Researcher: The target is an Hpt domain-containing protein, with this sequence: MSSQHISQAQFEELRDLLEDDFIDLINTYMSDSEQRLEEMQVAFDNDDNRMGFEASHSLKGASSNLGATHLTEMCYQLQEICRGGQIHKHQQLIHEIKAESQAVNNDIKQLINSQ

The starting minibinder is: SEPSRLRRLARESQQKLAAAQPEIDVRRDGFLARLDEIRAAGGGDPDEVERRLKKETRDFIRDGLKLFPEARDIIMEIGRTPERQVKIDKARRQ

Predicted starting complex, target first:
């Protein structure tokens, strides 16, 4: 039940690999993900498919590296929607991406606090 | 305006990534060559081989994340390549 938004195995592998540098990676991820979500919203508001594509592509890669598979899949969907010039039709997907990103961040906080 | 500012920042990040790609390619090739050297020298202690492979991978990722913050995803993908994991497992069975 816990960690259903992030692969615990992939997350712990990364923690073991990076040792002292792991927390900096996580802090960077959380800050960057918030920025990408803002860019998705601005891109939707302005029908800017290039900005939406770049933001979704970036969050897709970052979330994949952490094992957040569902968030990664949603970002891929938005990336392809933007490639097709259709961002103006998909506010609901952006909304869902924001919600899933928050759930991923909550799982990360739980995993970090479990030591 | 905020949209124009965000577009400029995204363009700057893309430009930094494109400028960094040749050096990333060189570092990737050097990293992979060092892994191959460790595997070729392997010998009878699989735990030592695993330790050396892990250290090279950590060093590559640590250095790359510091040098190329706009390329974090690429650096991580190179360091976590499945073929690296398969070769570690094979060395441990010998």

Modeller: Every structure and binding effect here is computed by a structure prediction model, not measured.

Researcher: The first round changes binder Phe60 to Ala and Leu65 to Ile. Phe60 has no stable target contact, and Leu65 grazes target Leu25. Does the pair reduce affinity?

Modeller: Yes, predicted affinity drops sharply, and no reliable binding pose emerges. Removing a large ring may disturb the binder's own packing, though this round cannot separate the substitutions. The start remains the template, the best design so far.

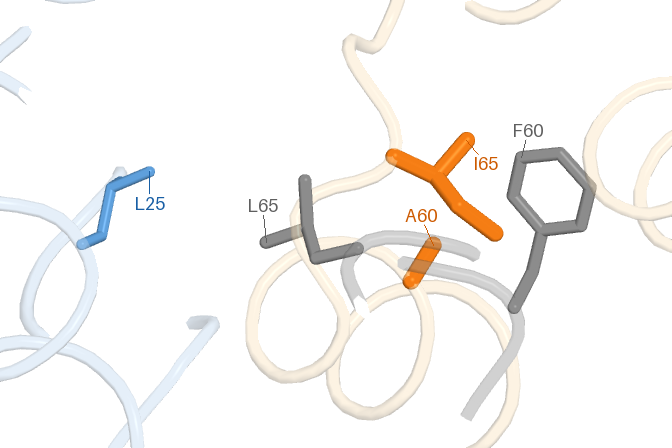
Phe60 to Ala and Leu65 to Ile on the earlier pose near target Leu25, with old side chains gray, new ones orange and target residues blue. Here and below, any dashes link polar atoms that lie close in one sampled model; the text follows the consensus of the predictions, so the two can differ.

Researcher: Binder Arg58 lies against target Leu17 and forms a salt bridge with Glu19. How does Arg58 to Leu stack up against the template?

Modeller: Behind it in predicted binding, and its placement is uncertain. Leucine cannot pair with Glu19, which probably explains the loss.

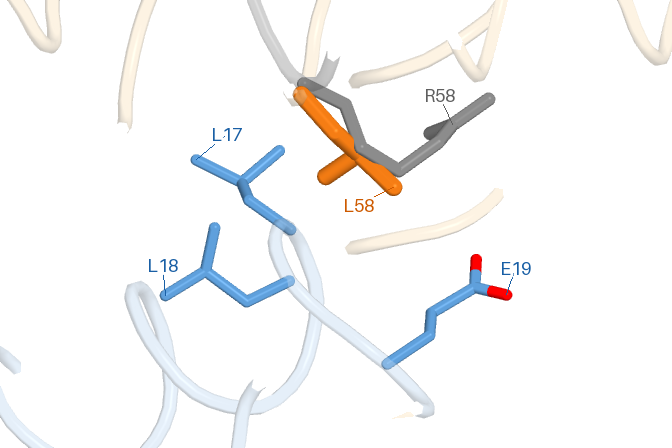
Arg58 to Leu, with target Leu17, Leu18 and Glu19.

Researcher: Next are Leu6 to Met, Ile61 to Leu, Asp73 to Pro and Arg80 to Pro. In order, the old residues touch target Glu39 and Val42; Leu18; Gly61 and Ala62; and Glu13 and Asn65. Does this variant bind less well?

Modeller: Yes, far less well in the prediction, with no dependable pose. Two prolines could disrupt the binder's third helix, but no substitution is isolated.

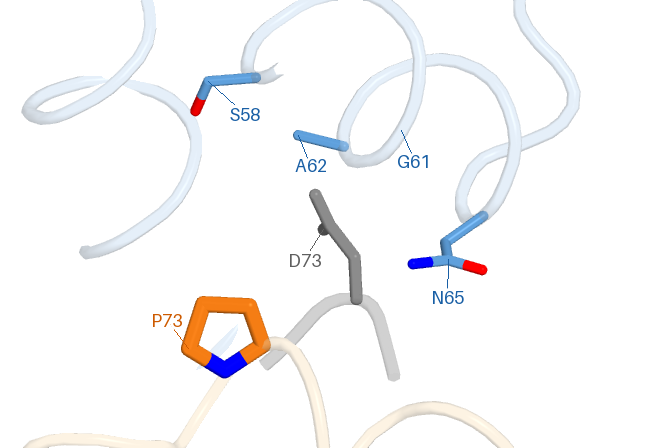
Asp73 to Pro on the earlier pose, with target Gly61, Ala62 and Asn65.

Researcher: What about Leu65 to Ile alone, where the binder brushes target Leu25? Worth it?

Modeller: Probably, yes. A gain is predicted, and this becomes the template. Ile65 makes no consistent target contact, so contacts don't explain it. The first round's loss now points to Phe60 to Ala.

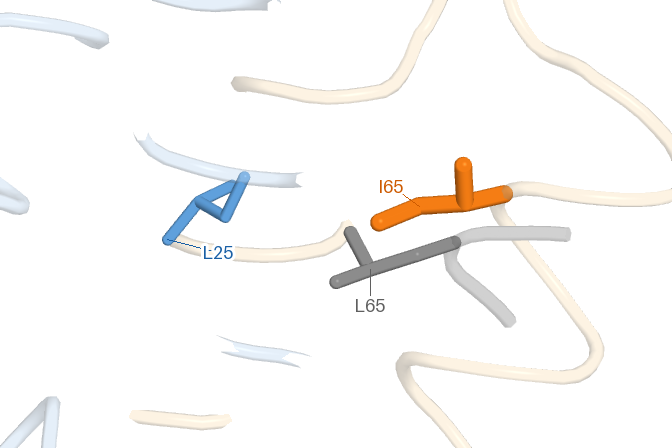
Leu65 to Ile, with target Leu25.

Researcher: Binder Arg7 touches target Met51 and forms a salt bridge with Asp48. Does Arg7 to Lys reduce affinity?

Modeller: No, predicted affinity seems steady. Lysine keeps the salt bridge, apparently enough without the Met51 contact. The template keeps Arg7.

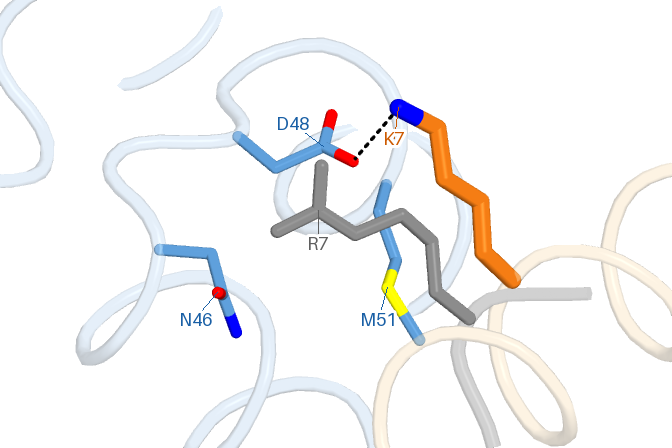
Arg7 to Lys, with target Asn46, Asp48 and Met51.

Researcher: Now Ala10 to Val, Lys54 to Ser, Arg58 to Ile and Arg72 to Ala. Ala10 has no regular partner, while the others pair with target Asp16, Glu19 and Asp32, respectively. How does this compare with the template?

Modeller: It is predicted to fall behind. The pose differs, with Ile58 against target Leu18, Glu19 and Asp21, Ala72 grazing Asn65, and Val10 and Ser54 making no lasting contact. Giving up those salt bridges to an acidic surface is a plausible cause.

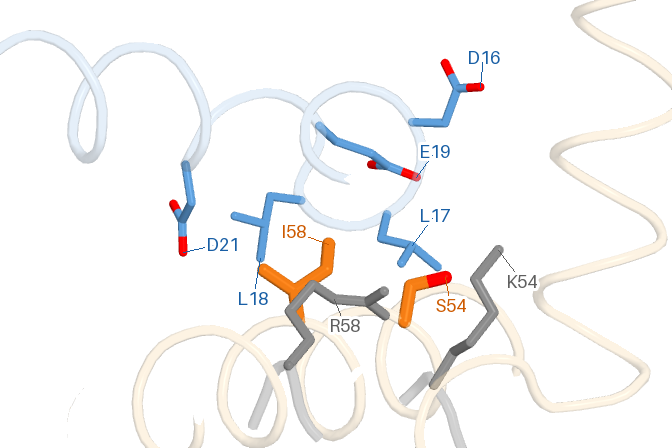
Arg58 to Ile and Lys54 to Ser, with target Asp16, Leu18, Glu19 and Asp21.

Researcher: Back at the binder's contact with target Asp48 and Met51, does Arg7 to Thr bind less well?

Modeller: Yes, modelled binding is much weaker, and the binder has no convincing placement. Threonine is short and neutral, so it probably cannot hold Asp48 as arginine and lysine do.

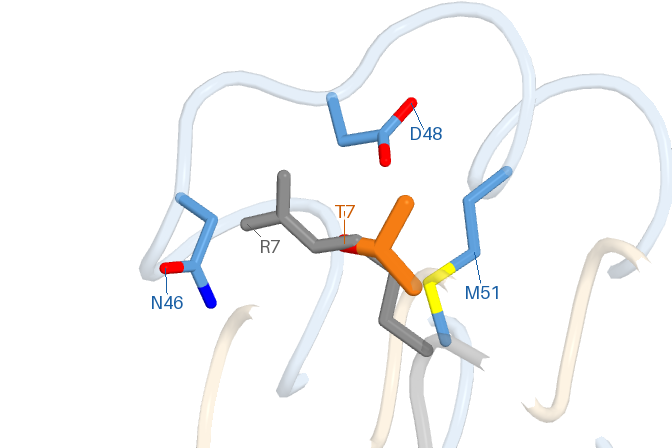
Arg7 to Thr on the earlier pose, with target Asp48 and Met51.

Researcher: Binder Asp73 rests on target Gly61 and Ala62, with a backbone hydrogen bond to Asn65. Is Asp73 to Glu worth it?

Modeller: Not for binding; little change is expected, and the template stays. Glutamate keeps the charge and contacts, which likely explains the tie, although binder Arg58 adds a hydrogen bond to the backbone of target Leu17.

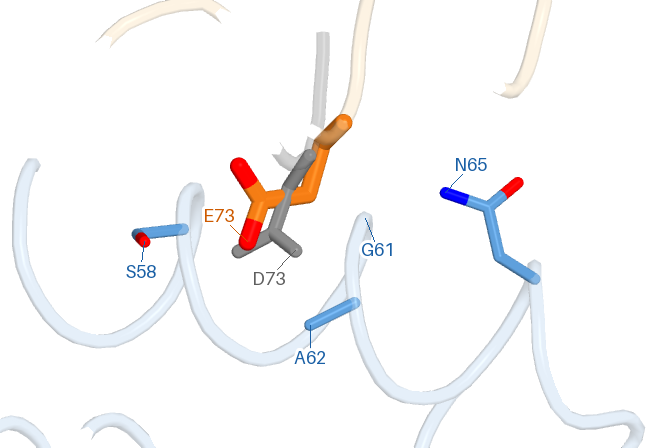
Asp73 to Glu, with target Gly61, Ala62 and Asn65.

Researcher: Do Arg7 to Lys and Arg58 to Met, at the salt bridges to target Asp48 and Glu19, reduce affinity?

Modeller: Yes, predicted affinity falls steeply, leaving no trustworthy pose. Since Lys7 is tolerated alone, losing Arg58 is the likely cause.

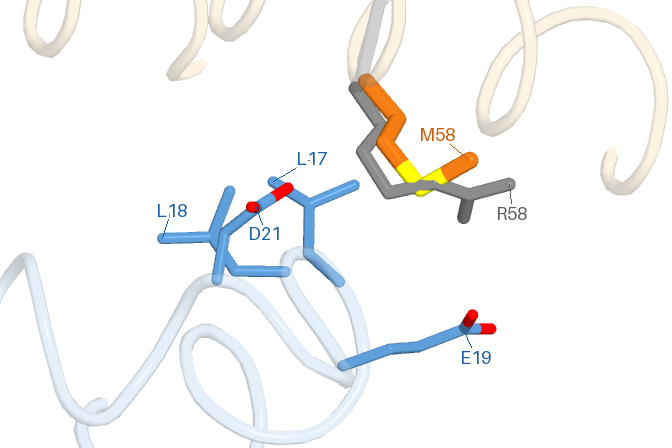
Arg58 to Met on the earlier pose, with target Leu18, Glu19 and Asp21.

Researcher: Take Asp73 to Trp with Glu83 to Trp. Asp73 sits over target Gly61 and Ala62, and Glu83 has no persistent contact. Where does this variant stand?

Modeller: Far ahead in predicted binding, and it becomes the template. Trp73 meets target Leu25, Tyr29, Ala62 and Asn65 and hydrogen-bonds to Asp32, while Trp83 covers target Leu17. Burying nonpolar surface and removing negative charge near an acidic target may both help, but neither substitution can take sole credit.

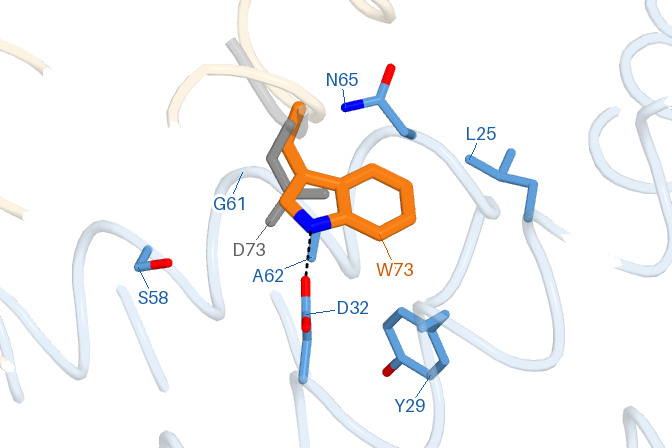
Asp73 to Trp, with target Leu25, Tyr29, Asp32 and Ala62.

Researcher: Next come Pro3 to Leu, Met76 to Tyr, Arg80 to His and Arg84 to Lys. In order, the old residues contact target Val42; Leu14, Leu18 and Leu25; Asn65; and Glu13. Is binding weaker?

Modeller: No, it is predicted to be about as good, and the template is unchanged. Leu3 meets target Asn46, Tyr76 keeps Leu18 and Leu25, and His80 touches Gln10 and Leu14 and hydrogen-bonds to Glu13. Lys84 loses the salt bridge to Glu13, so gains and losses may cancel.

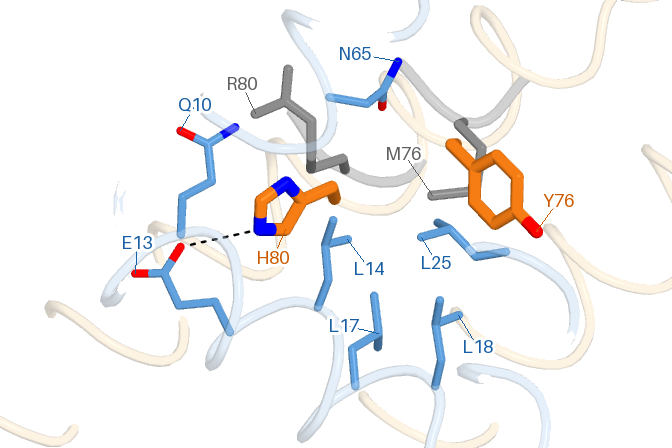
Arg80 to His and Met76 to Tyr, with target Gln10, Glu13, Leu14, Leu18 and Leu25.

Researcher: Consider Trp73 to Glu and Trp83 to Arg, replacing the rings against target Leu25, Tyr29 and Leu17. Worthwhile?

Modeller: Probably not; binding is predicted to fall a long way. Glu73 lies over target Gly61 and Ala62, close to negatively charged Asp32, and Arg83 finds no steady partner. Lost packing and charge repulsion could both contribute.

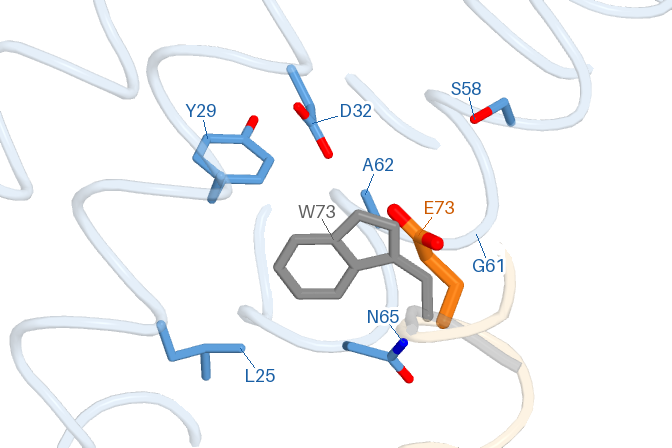
Trp73 to Glu, with target Leu25, Tyr29, Asp32 and Ala62.

Researcher: Now Arg7 to Tyr, Arg11 to His, Arg72 to Leu and Arg80 to Leu. Arg7 touches target Val42, Asp48 and Met51, and Arg11 sits near target Arg50. Arg72 touches target Leu25 and Thr28, and Arg80 bonds to Asn65. Does affinity drop?

Modeller: No, predicted affinity rises, making this the template. The pose shifts, and binder Trp73 leaves target Leu25 and Tyr29. Tyr7 lies against target Val42, Asn46 and Met51 and hydrogen-bonds to Asp48, so a positive charge seems unnecessary there. His11 grazes target Met51, Leu72 meets Thr28, Tyr29 and Asp32, and Leu80 meets Leu14 and Asn65. Better packing and less repulsion from Arg50 may share the credit.

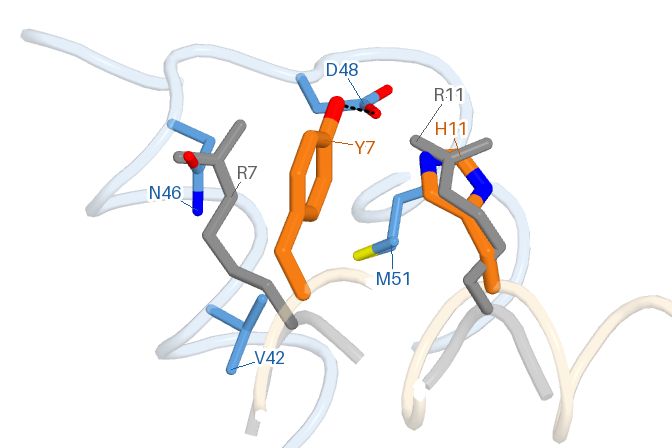
Arg7 to Tyr and Arg11 to His, with the old binder laid onto the new pose, beside target Val42, Asp48 and Met51.

Researcher: Then Tyr7 to Arg, Gln14 to Tyr, Trp73 to Ala and Leu80 to Arg. Tyr7 and Leu80 have the contacts you just gave. Gln14 touches target Glu39, Met51 and Glu54, and Trp73 covers target His57, Ser58, Gly61 and Ala62. How does this stack up?

Modeller: Behind the template in computed binding. Arg7 and Arg80 form salt bridges with target Asp48 and Glu13, Tyr14 bonds to Arg50 and keeps Glu54, and Ala73 loses His57 and Ser58. The new polar contacts seem not to repay the lost packing, though the blame cannot be divided.

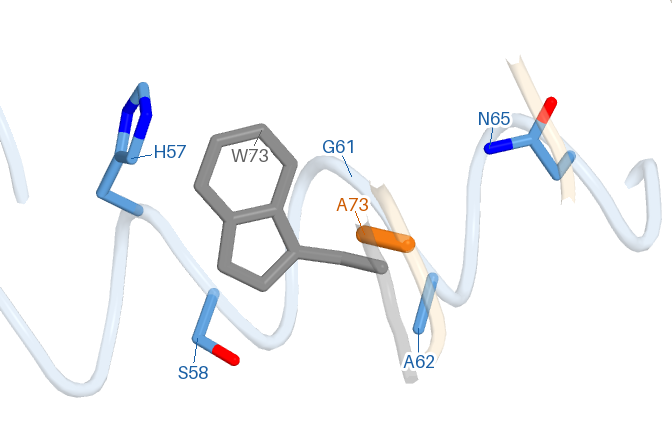
Trp73 to Ala, with target His57, Ser58, Gly61 and Ala62.

Researcher: Binder Lys54 contacts target Asp16 and Leu17 and pairs with Glu19, while Leu72 rests on target Thr28, Tyr29 and Asp32. Does Lys54 to Asn with Leu72 to Asn bind less well?

Modeller: Yes, less well by prediction. Asn54 keeps only Leu17, and Asn72 hydrogen-bonds to Asp32 but loses Tyr29. The missing charge, the reduced nonpolar contact or both could be responsible.

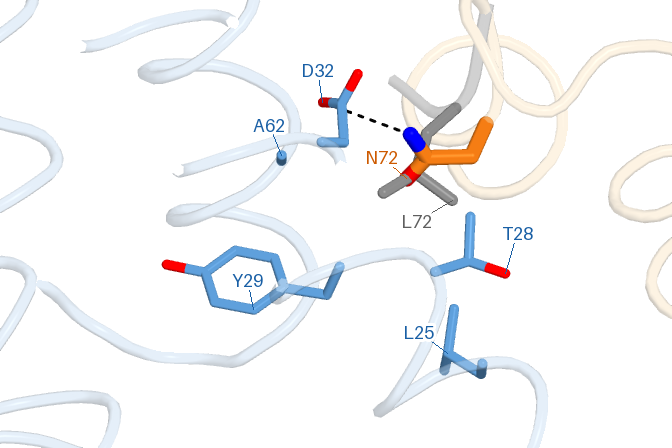
Leu72 to Asn, with target Thr28, Tyr29 and Asp32.

Researcher: How about Trp73 to Ala with Glu77 to Lys? Trp73 covers the patch around target Ser58, and Glu77 hydrogen-bonds to target Asn65. Worth it?

Modeller: Not for binding; no real change is expected, so the template stands. Ala73 keeps target Gly61 and Ala62 and makes a backbone hydrogen bond to Asn65, which Lys77 only skims. The large ring seems dispensable in this pose, at least alongside Lys77.

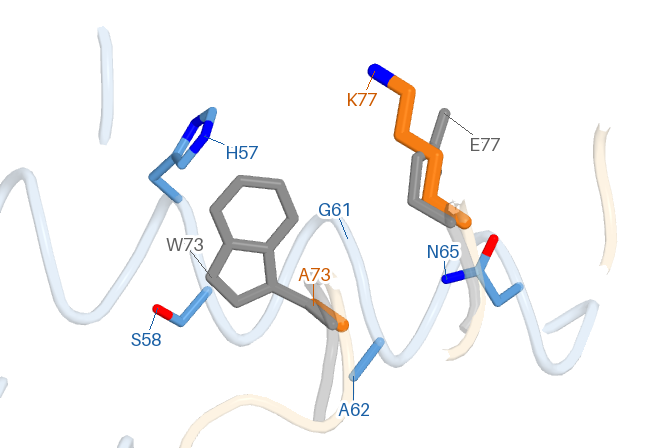
Trp73 to Ala and Glu77 to Lys, with target Ser58, Gly61, Ala62 and Asn65.

Researcher: Next are Ser13 to Ala, Gln14 to Tyr, Leu72 to Arg and Met76 to Glu. In order, the old residues contact target Gln35 and Glu39; Glu39, Met51 and Glu54; Thr28, Tyr29 and Asp32; and Leu25, Ala62 and Asn65. Is affinity reduced?

Modeller: Yes, predicted affinity decreases. Ala13 loses the serine's hydrogen bonds, Tyr14 trades target Met51 for a bond to the Ala55 backbone, and Arg72 keeps only Thr28. Glu76 bonds to target Asn65 but puts a charge against Leu25. Any of these might contribute.

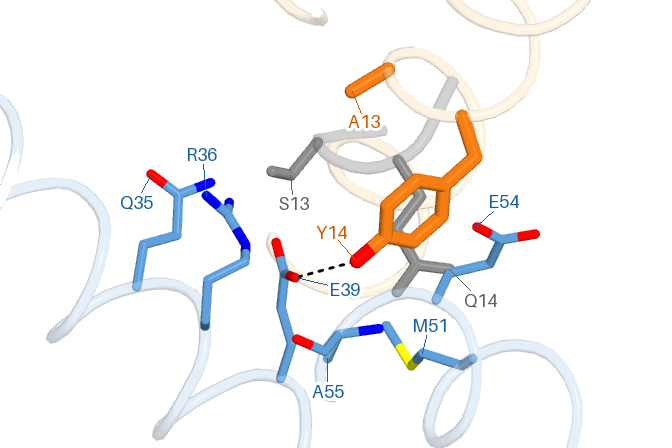
Gln14 to Tyr and Ser13 to Ala, with target Gln35, Glu39, Met51 and Glu54.

Researcher: With binder Trp73 over target His57, Ser58, Gly61 and Ala62, and Met76 on target Leu25, Ala62 and Asn65, how does Trp73 to Ala plus Met76 to Arg compare?

Modeller: Far behind in predicted binding. Ala73 touches only Ala62, and Arg76 lies against target Leu25, Tyr29 and Ala62. Since Ala73 is tolerated alongside Lys77, the charge in that nonpolar patch is the likelier cause, though it is not isolated.

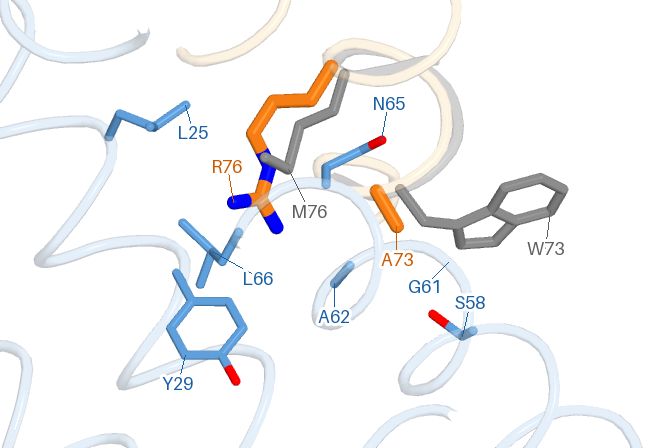
Met76 to Arg and Trp73 to Ala, with target Leu25, Tyr29, Ala62 and Asn65.

Researcher: Which design ranks highest overall?

Modeller: The template from round thirteen, predicted to bind far better than the start. It carries Arg7 to Tyr, Arg11 to His, Leu65 to Ile, Arg72 to Leu, Asp73 to Trp, Arg80 to Leu and Glu83 to Trp, and its interface is modelled with confidence.

Its sequence is: SEPSRLYRLAHESQQKLAAAQPEIDVRRDGFLARLDEIRAAGGGDPDEVERRLKKETRDFIRDGIKLFPEALWIIMEIGLTPWRQVKIDKARRQ

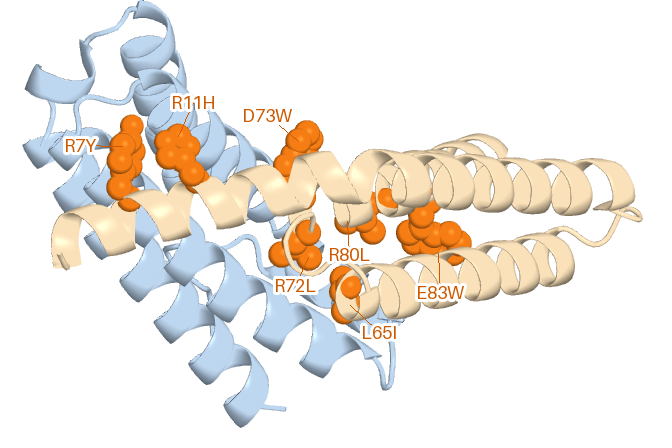
The whole final complex, with the target pale blue, the binder pale orange and side chains that differ from the start as orange spheres.

Researcher: What does this target want from a binder?

Modeller: The predictions favor nonpolar packing flanked by polar contacts. On the binder's first helix, position 7 needs to reach target Asp48, as Tyr, Arg and Lys do, while Ser13 and Gln14 supply hydrogen bonds to target Glu39. On the second helix, they favor positive side chains facing target Glu19, most clearly Arg58 and possibly Lys54, along with Ile65 beside target Asp24 and Leu25.

On the third helix, they favor uncharged, largely hydrophobic side chains. Leu72, Met76, Leu80 and Trp83 cover target Tyr29, Leu25, Leu14 and Leu17, respectively, though the evidence comes from grouped substitutions. Trp73 fits over target Gly61 and Ala62 but appears replaceable.

The predictions argue against a short side chain like Thr at binder position 7, a nonpolar one at 58, and shrinking Phe60 to Ala even though it makes no steady target contact. More tentatively, they disfavor either charge at position 76, positive charge near target Arg50, and prolines in the binder's third helix.